Scientist: The target is a bacterial BrnT family toxin, with this sequence: MKLEWDAAKAALNLQKHGVAFEDATRVFLDGGRIESYDGREAYGEDRWATIGQVYTAVLYVVYTVRHEDTIRIISARRALSHEQKQYREANA

The starting minibinder is: MSPREVGEKILNEIKDKMREALKEAKERGEPVALLSAKVKDFKAVAILLHAAIAVNVRKNGTKERYVLNIRRLPSGEFKLIKVDKYSN

Computed backbone of the complex, before any changes:
């Protein structure tokens, strides 16, 4: 499995949300993570979301799957209260 | 077919491949594996980490999407925790 992202978007995401994409990739290592569908990009690319813990924070990480072997990180932020609740309930 | 029935069908079709992917990842010392599979009218991508598995599914030729959240039990069996359907 390969991980990738756009460097300019990673820099903007860090500035806006305080989350580095390097750290966000660790969400896929969380054994309690849950997945959902984030939506369809205007040019036909599906966006998926993972809610998972990285260090002490629960994150909401949006990604696409490319070439059947690559996860491309699109955005990452701290999870909202209802998303944290979903995470806790799935792991109770 | 209900979302749950779709999820159960896909899981049954790919569970042996998922076991193989997890075994191979463990042998290589890799914590996560990615498995892509076709199941009749669906394309599924599994993100595999030990006990936590997510399968992202699209029904070919439609806007229908499913997300399967799965836990792998200590026995090696897969428990389908939740199937969510999305369409527009």
């Amino acid at each position: 499995m390969k991980l990738e992202w756009d460097a300019a978007k990673a820099a903007l995401n860090l500035q806006k949300h305080g989350v580095a994409f390097e750290d966000a990739t660790r969400v896929f290592l969380d054994g309690g993570r849950i997945e959902s569908y984030d939506g369809r990009e205007a040019y036909g690319e599906d966006r998926w979301a993972t809610i998972g813990q990285v260090y002490t924070a629960v994150l909401y990480v949006v990604y696409t799957v490319r070439h059947e072997d690559t996860i491309r990180i699109i955005s990452a932020r701290r999870a909202l209260s209802h998303e944290q609740k979903q995470y806790r309930e799935a792991n109770a | 077919m209900s979302p749950r029935e779709v999820g159960e069908k896909i899981l049954n079709e790919i569970k042996d491949k998922m076991r193989e992917a997890l075994k191979e990842a463990k042998e290589r010392g890799e914590p996560v594996a990615l498995l892509s599979a076709k199941v009749k009218d669906f394309k599924a991508v599994a993100i595999l980490l030990h006990a936590a598995i997510a399968v992202n599914v699209r029904k070919n030729g439609t806007k229908e999407r499913y997300v399967l959240n799965i836990r792998r039990l200590p026995s090696g069996e897969f428990k389908l925790i939740k199937v969510d359907k999305y369409s527009n």

Colleague: However plausible they seem, the structures and binding effects here are all computed, not measured.

Scientist: What happens with I53E/N56V?

Colleague: Computed binding goes down sharply. Binder Asn56 originally rests against target Trp48 and hydrogen-bonds to target Tyr63, while binder Ile53 only grazes target Arg33. Valine cannot make that hydrogen bond, which may matter, but the design has no reliable placement and neither edit is isolated.

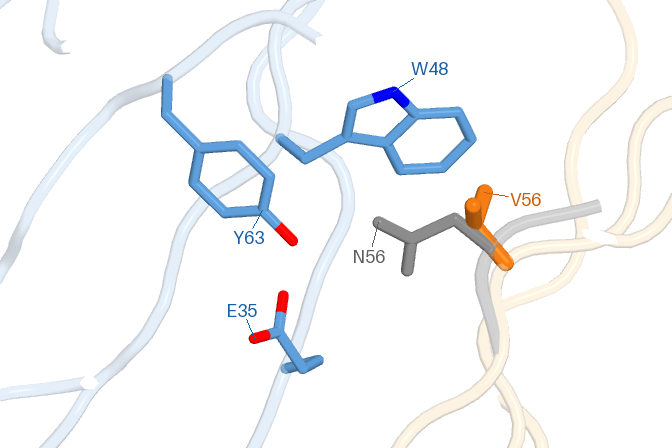
N56V laid onto the earlier pose, with the old side chain gray, the new one orange, and target Glu35, Trp48 and Tyr63 blue. Only one of the repeated predictions is pictured each time, with dashes for its possible hydrogen bonds; the description keeps to bonds found in a majority of the models.

Scientist: Back on the starting design, what about L34G/L48I?

Colleague: That pair is expected to reduce affinity. Binder Leu34 lies against target Met1 and Asp69, whereas glycine just brushes Met1. Binder position 48 makes no lasting contact either way. The lost packing plausibly outweighs a new hydrogen bond from binder Ser36 to target Glu68.

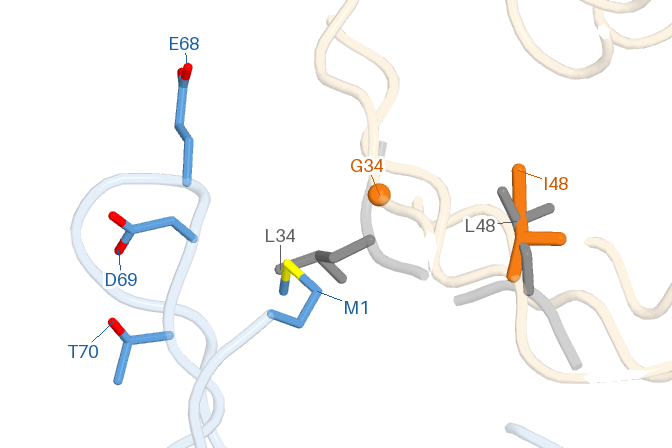
L34G/L48I with target Met1, Glu68, Asp69 and Thr70.

Scientist: And I47T/R65V?

Colleague: The predicted effect is positive, making this the best design so far. Binder Thr47 gives up isoleucine's contacts with target Phe28 and Ile71, but keeps Tyr63 and supplements its backbone hydrogen bond to target Arg33 with a side-chain one. Binder Val65 still touches target Tyr37 and Trp48, without arginine's salt bridge to Asp46. Elsewhere, binder Val32 reaches target Phe28, and binder Asn88 bonds to target Tyr37. Which edit helps is unclear.

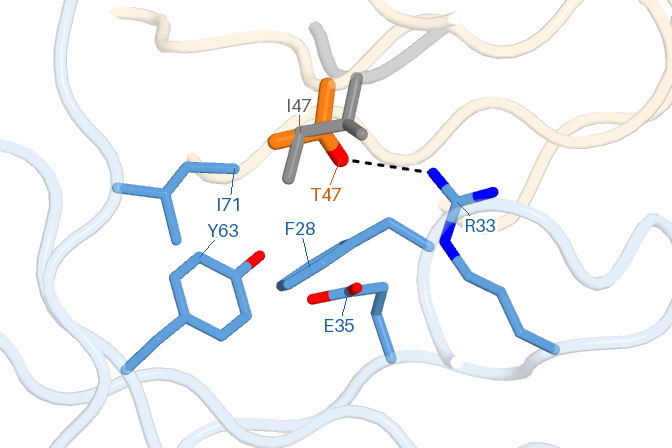
I47T with target Phe28, Arg33, Tyr63 and Ile71.

Scientist: Carrying both forward, what does R58E do?

Colleague: It is predicted to impair binding severely. Binder Arg58 forms a salt bridge with target Asp46, despite lying near the target's positive Arg40. Glutamate gives no dependable pose, and repulsion from Asp46 is a reasonable explanation.

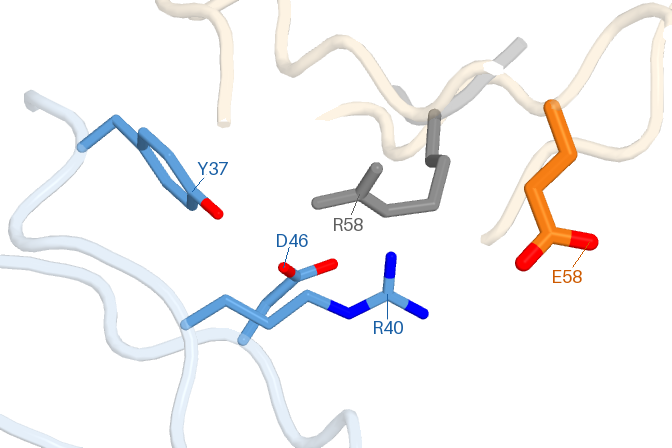
R58E laid onto the earlier pose, beside target Tyr37, Arg40 and Asp46.

Scientist: How does A54E fare?

Colleague: It is predicted to be very damaging. Binder Ala54 sits in the third strand, against target Glu35, and the edited binder cannot be placed with confidence. A longer, negative side chain probably crowds this spot and repels Glu35.

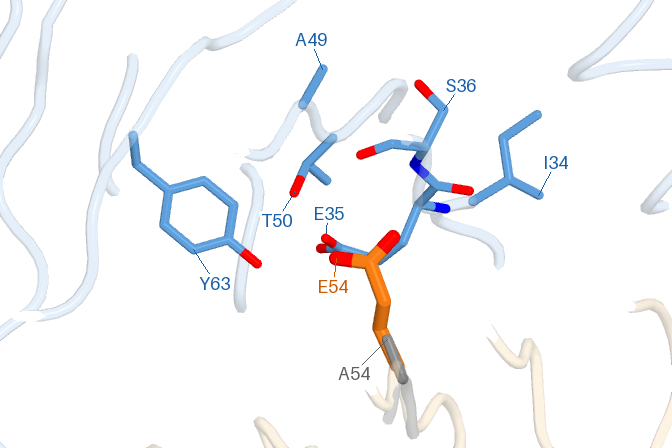
A54E overlaid on the earlier pose, near target Ile34, Glu35, Ser36 and Tyr63.

Scientist: What about V65R/N69K, in the fourth strand?

Colleague: Computed binding goes down steeply, with no trustworthy pose. Beforehand, binder Val65 touches target Tyr37 and Trp48, while binder Asn69 lies against target Ile34 and Glu35 and hydrogen-bonds to the latter's backbone. The starting design accommodates Arg65, so I suspect lysine, which may be too long to preserve that bond.

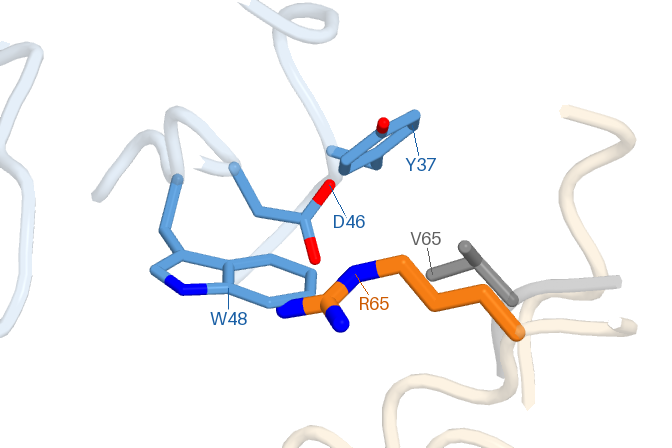
V65R laid onto the earlier pose, with target Tyr37, Asp46 and Trp48.

Scientist: And R71W?

Colleague: Its predicted effect is strongly negative. Binder Arg71 touches target Gly32 and hydrogen-bonds to its backbone. Tryptophan keeps the contact without the bond, and binder Asn88 also loses its bond to target Tyr37. A rigid ring seems a poor substitute for a flexible hydrogen-bond donor here.

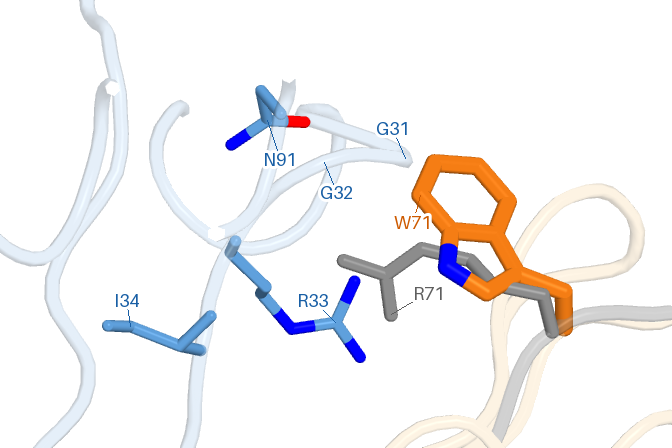
R71W with target Gly31, Gly32, Arg33 and Ile34.

Scientist: What comes of A54E/R58P?

Colleague: The pair is expected to reduce affinity greatly. No convincing complex emerges, but glutamate again replaces the small binder residue facing target Glu35, and proline cannot reproduce binder Arg58's salt bridge to target Asp46. Proline may also distort the strand, although A54E alone already gives a large predicted loss.

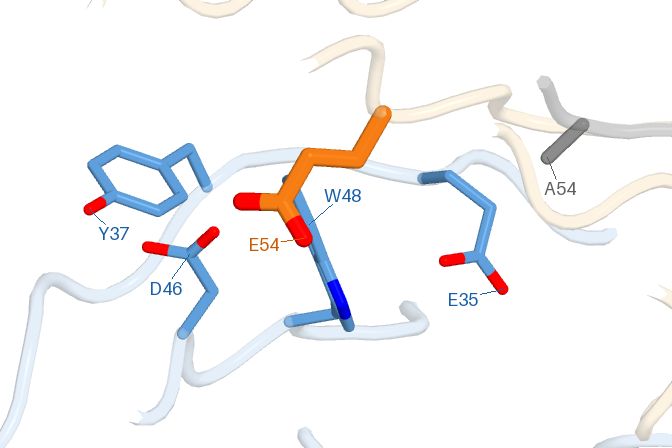
A54E superimposed on the earlier pose, with target Glu35, Tyr37, Asp46 and Trp48.

Scientist: How about L34I/R71K?

Colleague: This design is predicted to impair binding. Binder Ile34 keeps leucine's contacts and adds target Val65 and Glu68, but binder Lys71 lacks arginine's hold on target Gly32. Binder Val45 also leaves target Val65, and binder Asn88 loses its bond to target Tyr37. Positive charge alone may be insufficient at position 71.

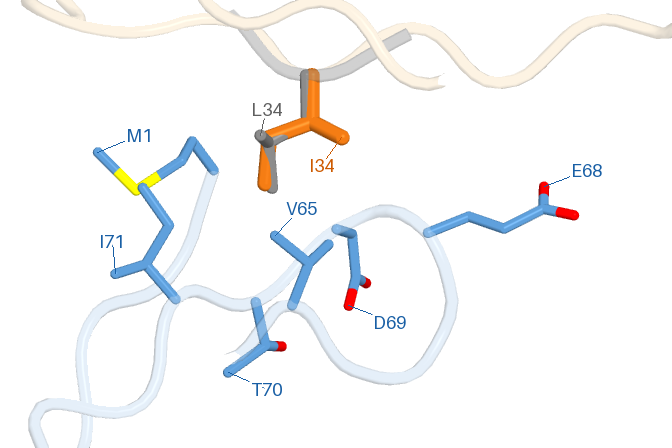
L34I with target Met1, Val65, Glu68, Asp69 and Ile71.

Scientist: What does A51L/V65L give?

Colleague: A large drop in computed binding. Binder Ala51, in a loop, scarcely reaches target Gly31, and binder Val65 sits against target Tyr37 and Trp48. Either leucine might fit awkwardly, but without a reliable pose the contacts cannot explain the result.

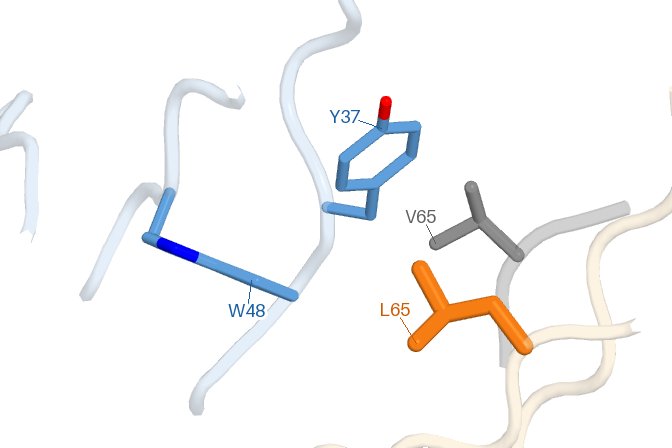
V65L with target Tyr37 and Trp48.

Scientist: And V45I/T47Q, in the second strand?

Colleague: The predicted effect is negative. Binder Ile45 touches target Val65 just as valine does. Binder Gln47 retains the backbone bond to target Arg33, but its side chain bonds to target Tyr63 instead. Binder Val32 loses target Phe28, and binder Asn88 its bond to target Tyr37, so the larger residues may disturb the surrounding fit.

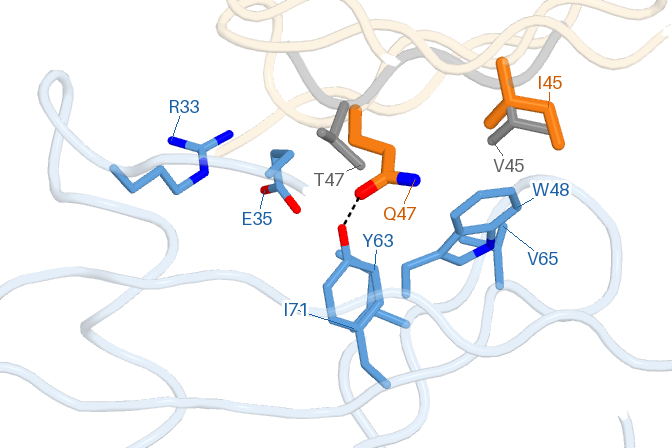
V45I/T47Q with target Arg33, Tyr63, Val65 and Ile71.

Scientist: What happens with L34I/A51I?

Colleague: It is predicted to be highly damaging. Binder Ile34 keeps target Met1, Asp69 and Ile71 but loses Thr70. Binder Ile51 meets target Glu35, whereas alanine only skims Gly31. A greasy group beside a carboxylate may be unfavorable, though these modest changes hardly explain so large an effect.

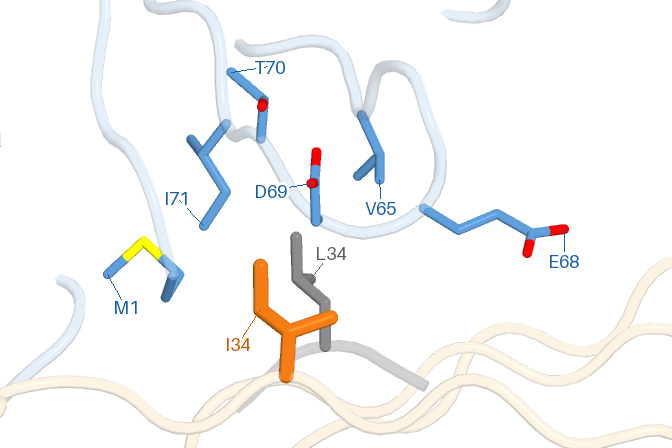
L34I with target Met1, Asp69, Thr70 and Ile71.

Scientist: What about T47A?

Colleague: Computed binding goes down. Binder Ala47 preserves the backbone bond to target Arg33, but loses threonine's side-chain bond to it and the packing against target Tyr63. That suggests the side chain itself contributes, and a methyl group offers too little.

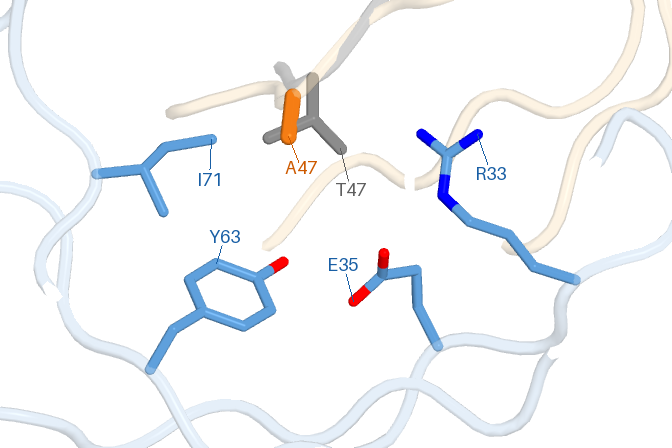
T47A with target Arg33, Glu35, Tyr63 and Ile71.

Scientist: How does A51N/V65R fare?

Colleague: It is expected to enhance affinity and becomes the best design so far. Binder Arg65 retains valine's packing partners, hydrogen-bonds to target Tyr37 and forms salt bridges with target Glu41 and Asp46. Binder Arg58 also pairs with Glu41, while binder Asn51, like alanine, only grazes target Gly31. In exchange, binder Thr47 loses its backbone bond to target Arg33, and binder Arg71 leaves target Gly32. Matching the acidic patch is a plausible benefit, though the edits are not separated. This also casts more suspicion on N69K in the earlier V65R/N69K pair.

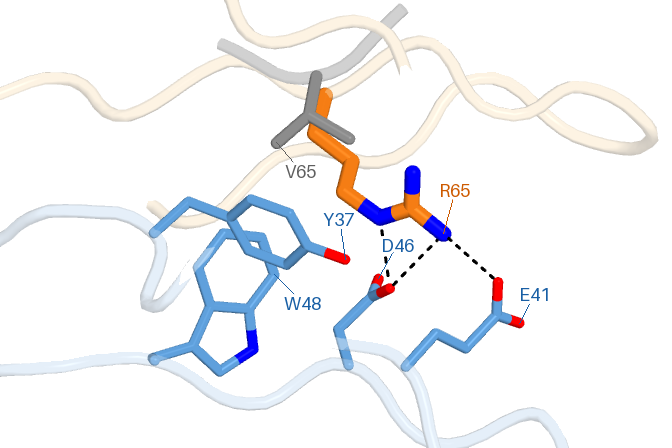
V65R with target Tyr37, Glu41, Asp46 and Trp48.

Scientist: Keeping those, what does A54T do?

Colleague: It is predicted to be advantageous, and is carried forward. Binder Thr54 keeps alanine's contact with target Glu35 and adds a hydrogen bond to target Arg33. Bonds involving backbone also appear between binder Ser36 and target Glu68, and binder Thr47 and target Arg33, although the salt bridges to target Glu41 and binder Arg65's bond to target Tyr37 disappear. Unlike glutamate, threonine is compact and neutral, which probably suits a site beside Glu35.

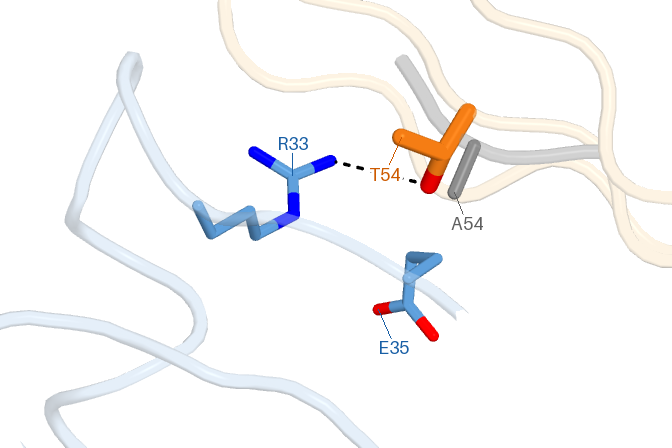
A54T with target Arg33 and Glu35.

Scientist: And the loop edits P31L/V32I?

Colleague: They are predicted to impair binding. Binder Leu31 touches target Leu29 as proline does, and binder Ile32 adds target Phe28 and Leu29 to valine's contact with Met1. However, binder Thr54 loses its bond to target Arg33. That, or the loss of proline's rigidity, may outweigh the extra packing.

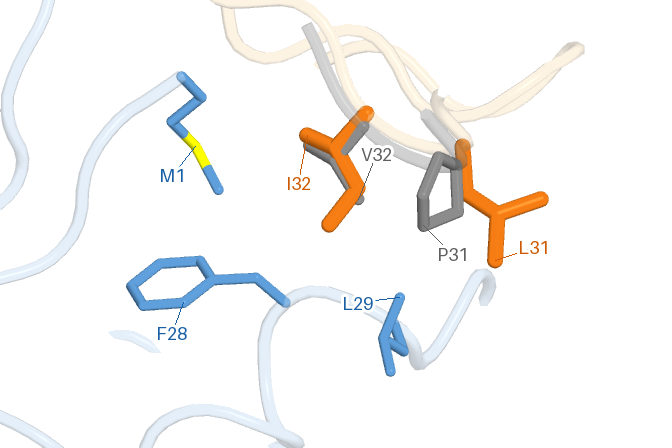
P31L/V32I with target Met1, Phe28 and Leu29.

Scientist: What about T47I?

Colleague: Computed binding goes up, so the edit stays. In the preceding best design, binder Thr47 offers only a backbone bond to target Arg33. Isoleucine trades that for packing against target Phe28 and Tyr63. Binder Asn56 also gains a hydrogen bond to target Glu35, and binder Arg58 regains its salt bridge to target Asp46. With threonine's hydroxyl no longer engaging the target, a nonpolar side chain probably suits these aromatic neighbors better.

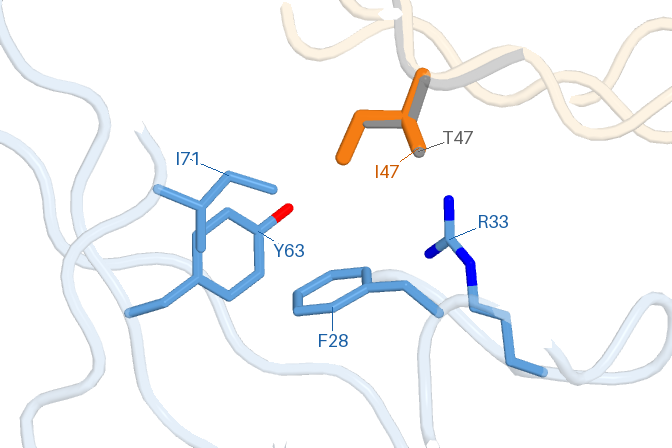
T47I with target Phe28, Arg33, Tyr63 and Ile71.

Scientist: From there, what does V45A/R58E do?

Colleague: The predicted effect is strongly negative. Binder Ala45 no longer reaches target Val65, and binder Glu58 loses arginine's salt bridge to target Asp46. The pose shifts: binder Asn69 and Arg71 gain bonds to the target backbone, while binder Pro31, Leu34 and Ser36 lose interactions with target Leu29, Ile71 and Glu68, respectively. Charge reversal is a likely contributor, given the result for R58E alone.

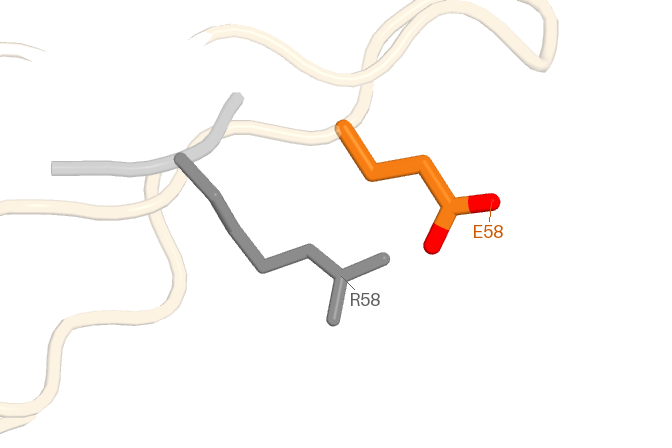
R58E with the old binder laid onto the new pose and no target residue close enough to draw.

Scientist: Which design is best overall?

Colleague: The one produced by T47I, whose predicted binding is far better than the start's, with a confidently modelled interface. Positions 47 and 65 have returned to their original residues, leaving A51N/A54T as the net change: MSPREVGEKILNEIKDKMREALKEAKERGEPVALLSAKVKDFKAVAILLHNAITVNVRKNGTKERYVLNIRRLPSGEFKLIKVDKYSN

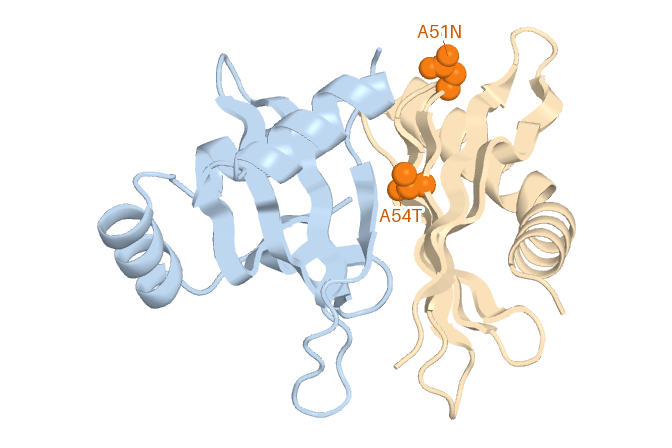
The whole final complex, with the target pale blue, the binder pale orange and the A51N/A54T side chains as orange spheres.

Scientist: So what does this target want from a binder?

Colleague: The predictions favor a strand surface combining nonpolar packing with well-placed polar groups. Binder Leu34, Val45, Ile47 and Leu49 cover target Met1, Ile71, Val65, Phe28, Tyr63 and Leu29, while binder Val67 and Tyr86 lie against target Trp48 and Tyr37. Arginines at binder positions 58 and 65 complement target Asp46. Compact, neutral hydrogen-bonding residues suit the middle: binder Thr54 for target Arg33, and binder Asn56 for target Glu35 and Tyr63. Context matters, since Thr47 and Val65 together also give a predicted gain in an earlier binder.

The clearest things to avoid in the binder are glutamate at 54 or 58, tryptophan at 71 and alanine at 47. Less certainly, because the edits come paired, the predictions favor asparagine over bulky nonpolar residues at 51, and keeping Pro31, Val32, Leu34, Val45, Asn56 and Asn69.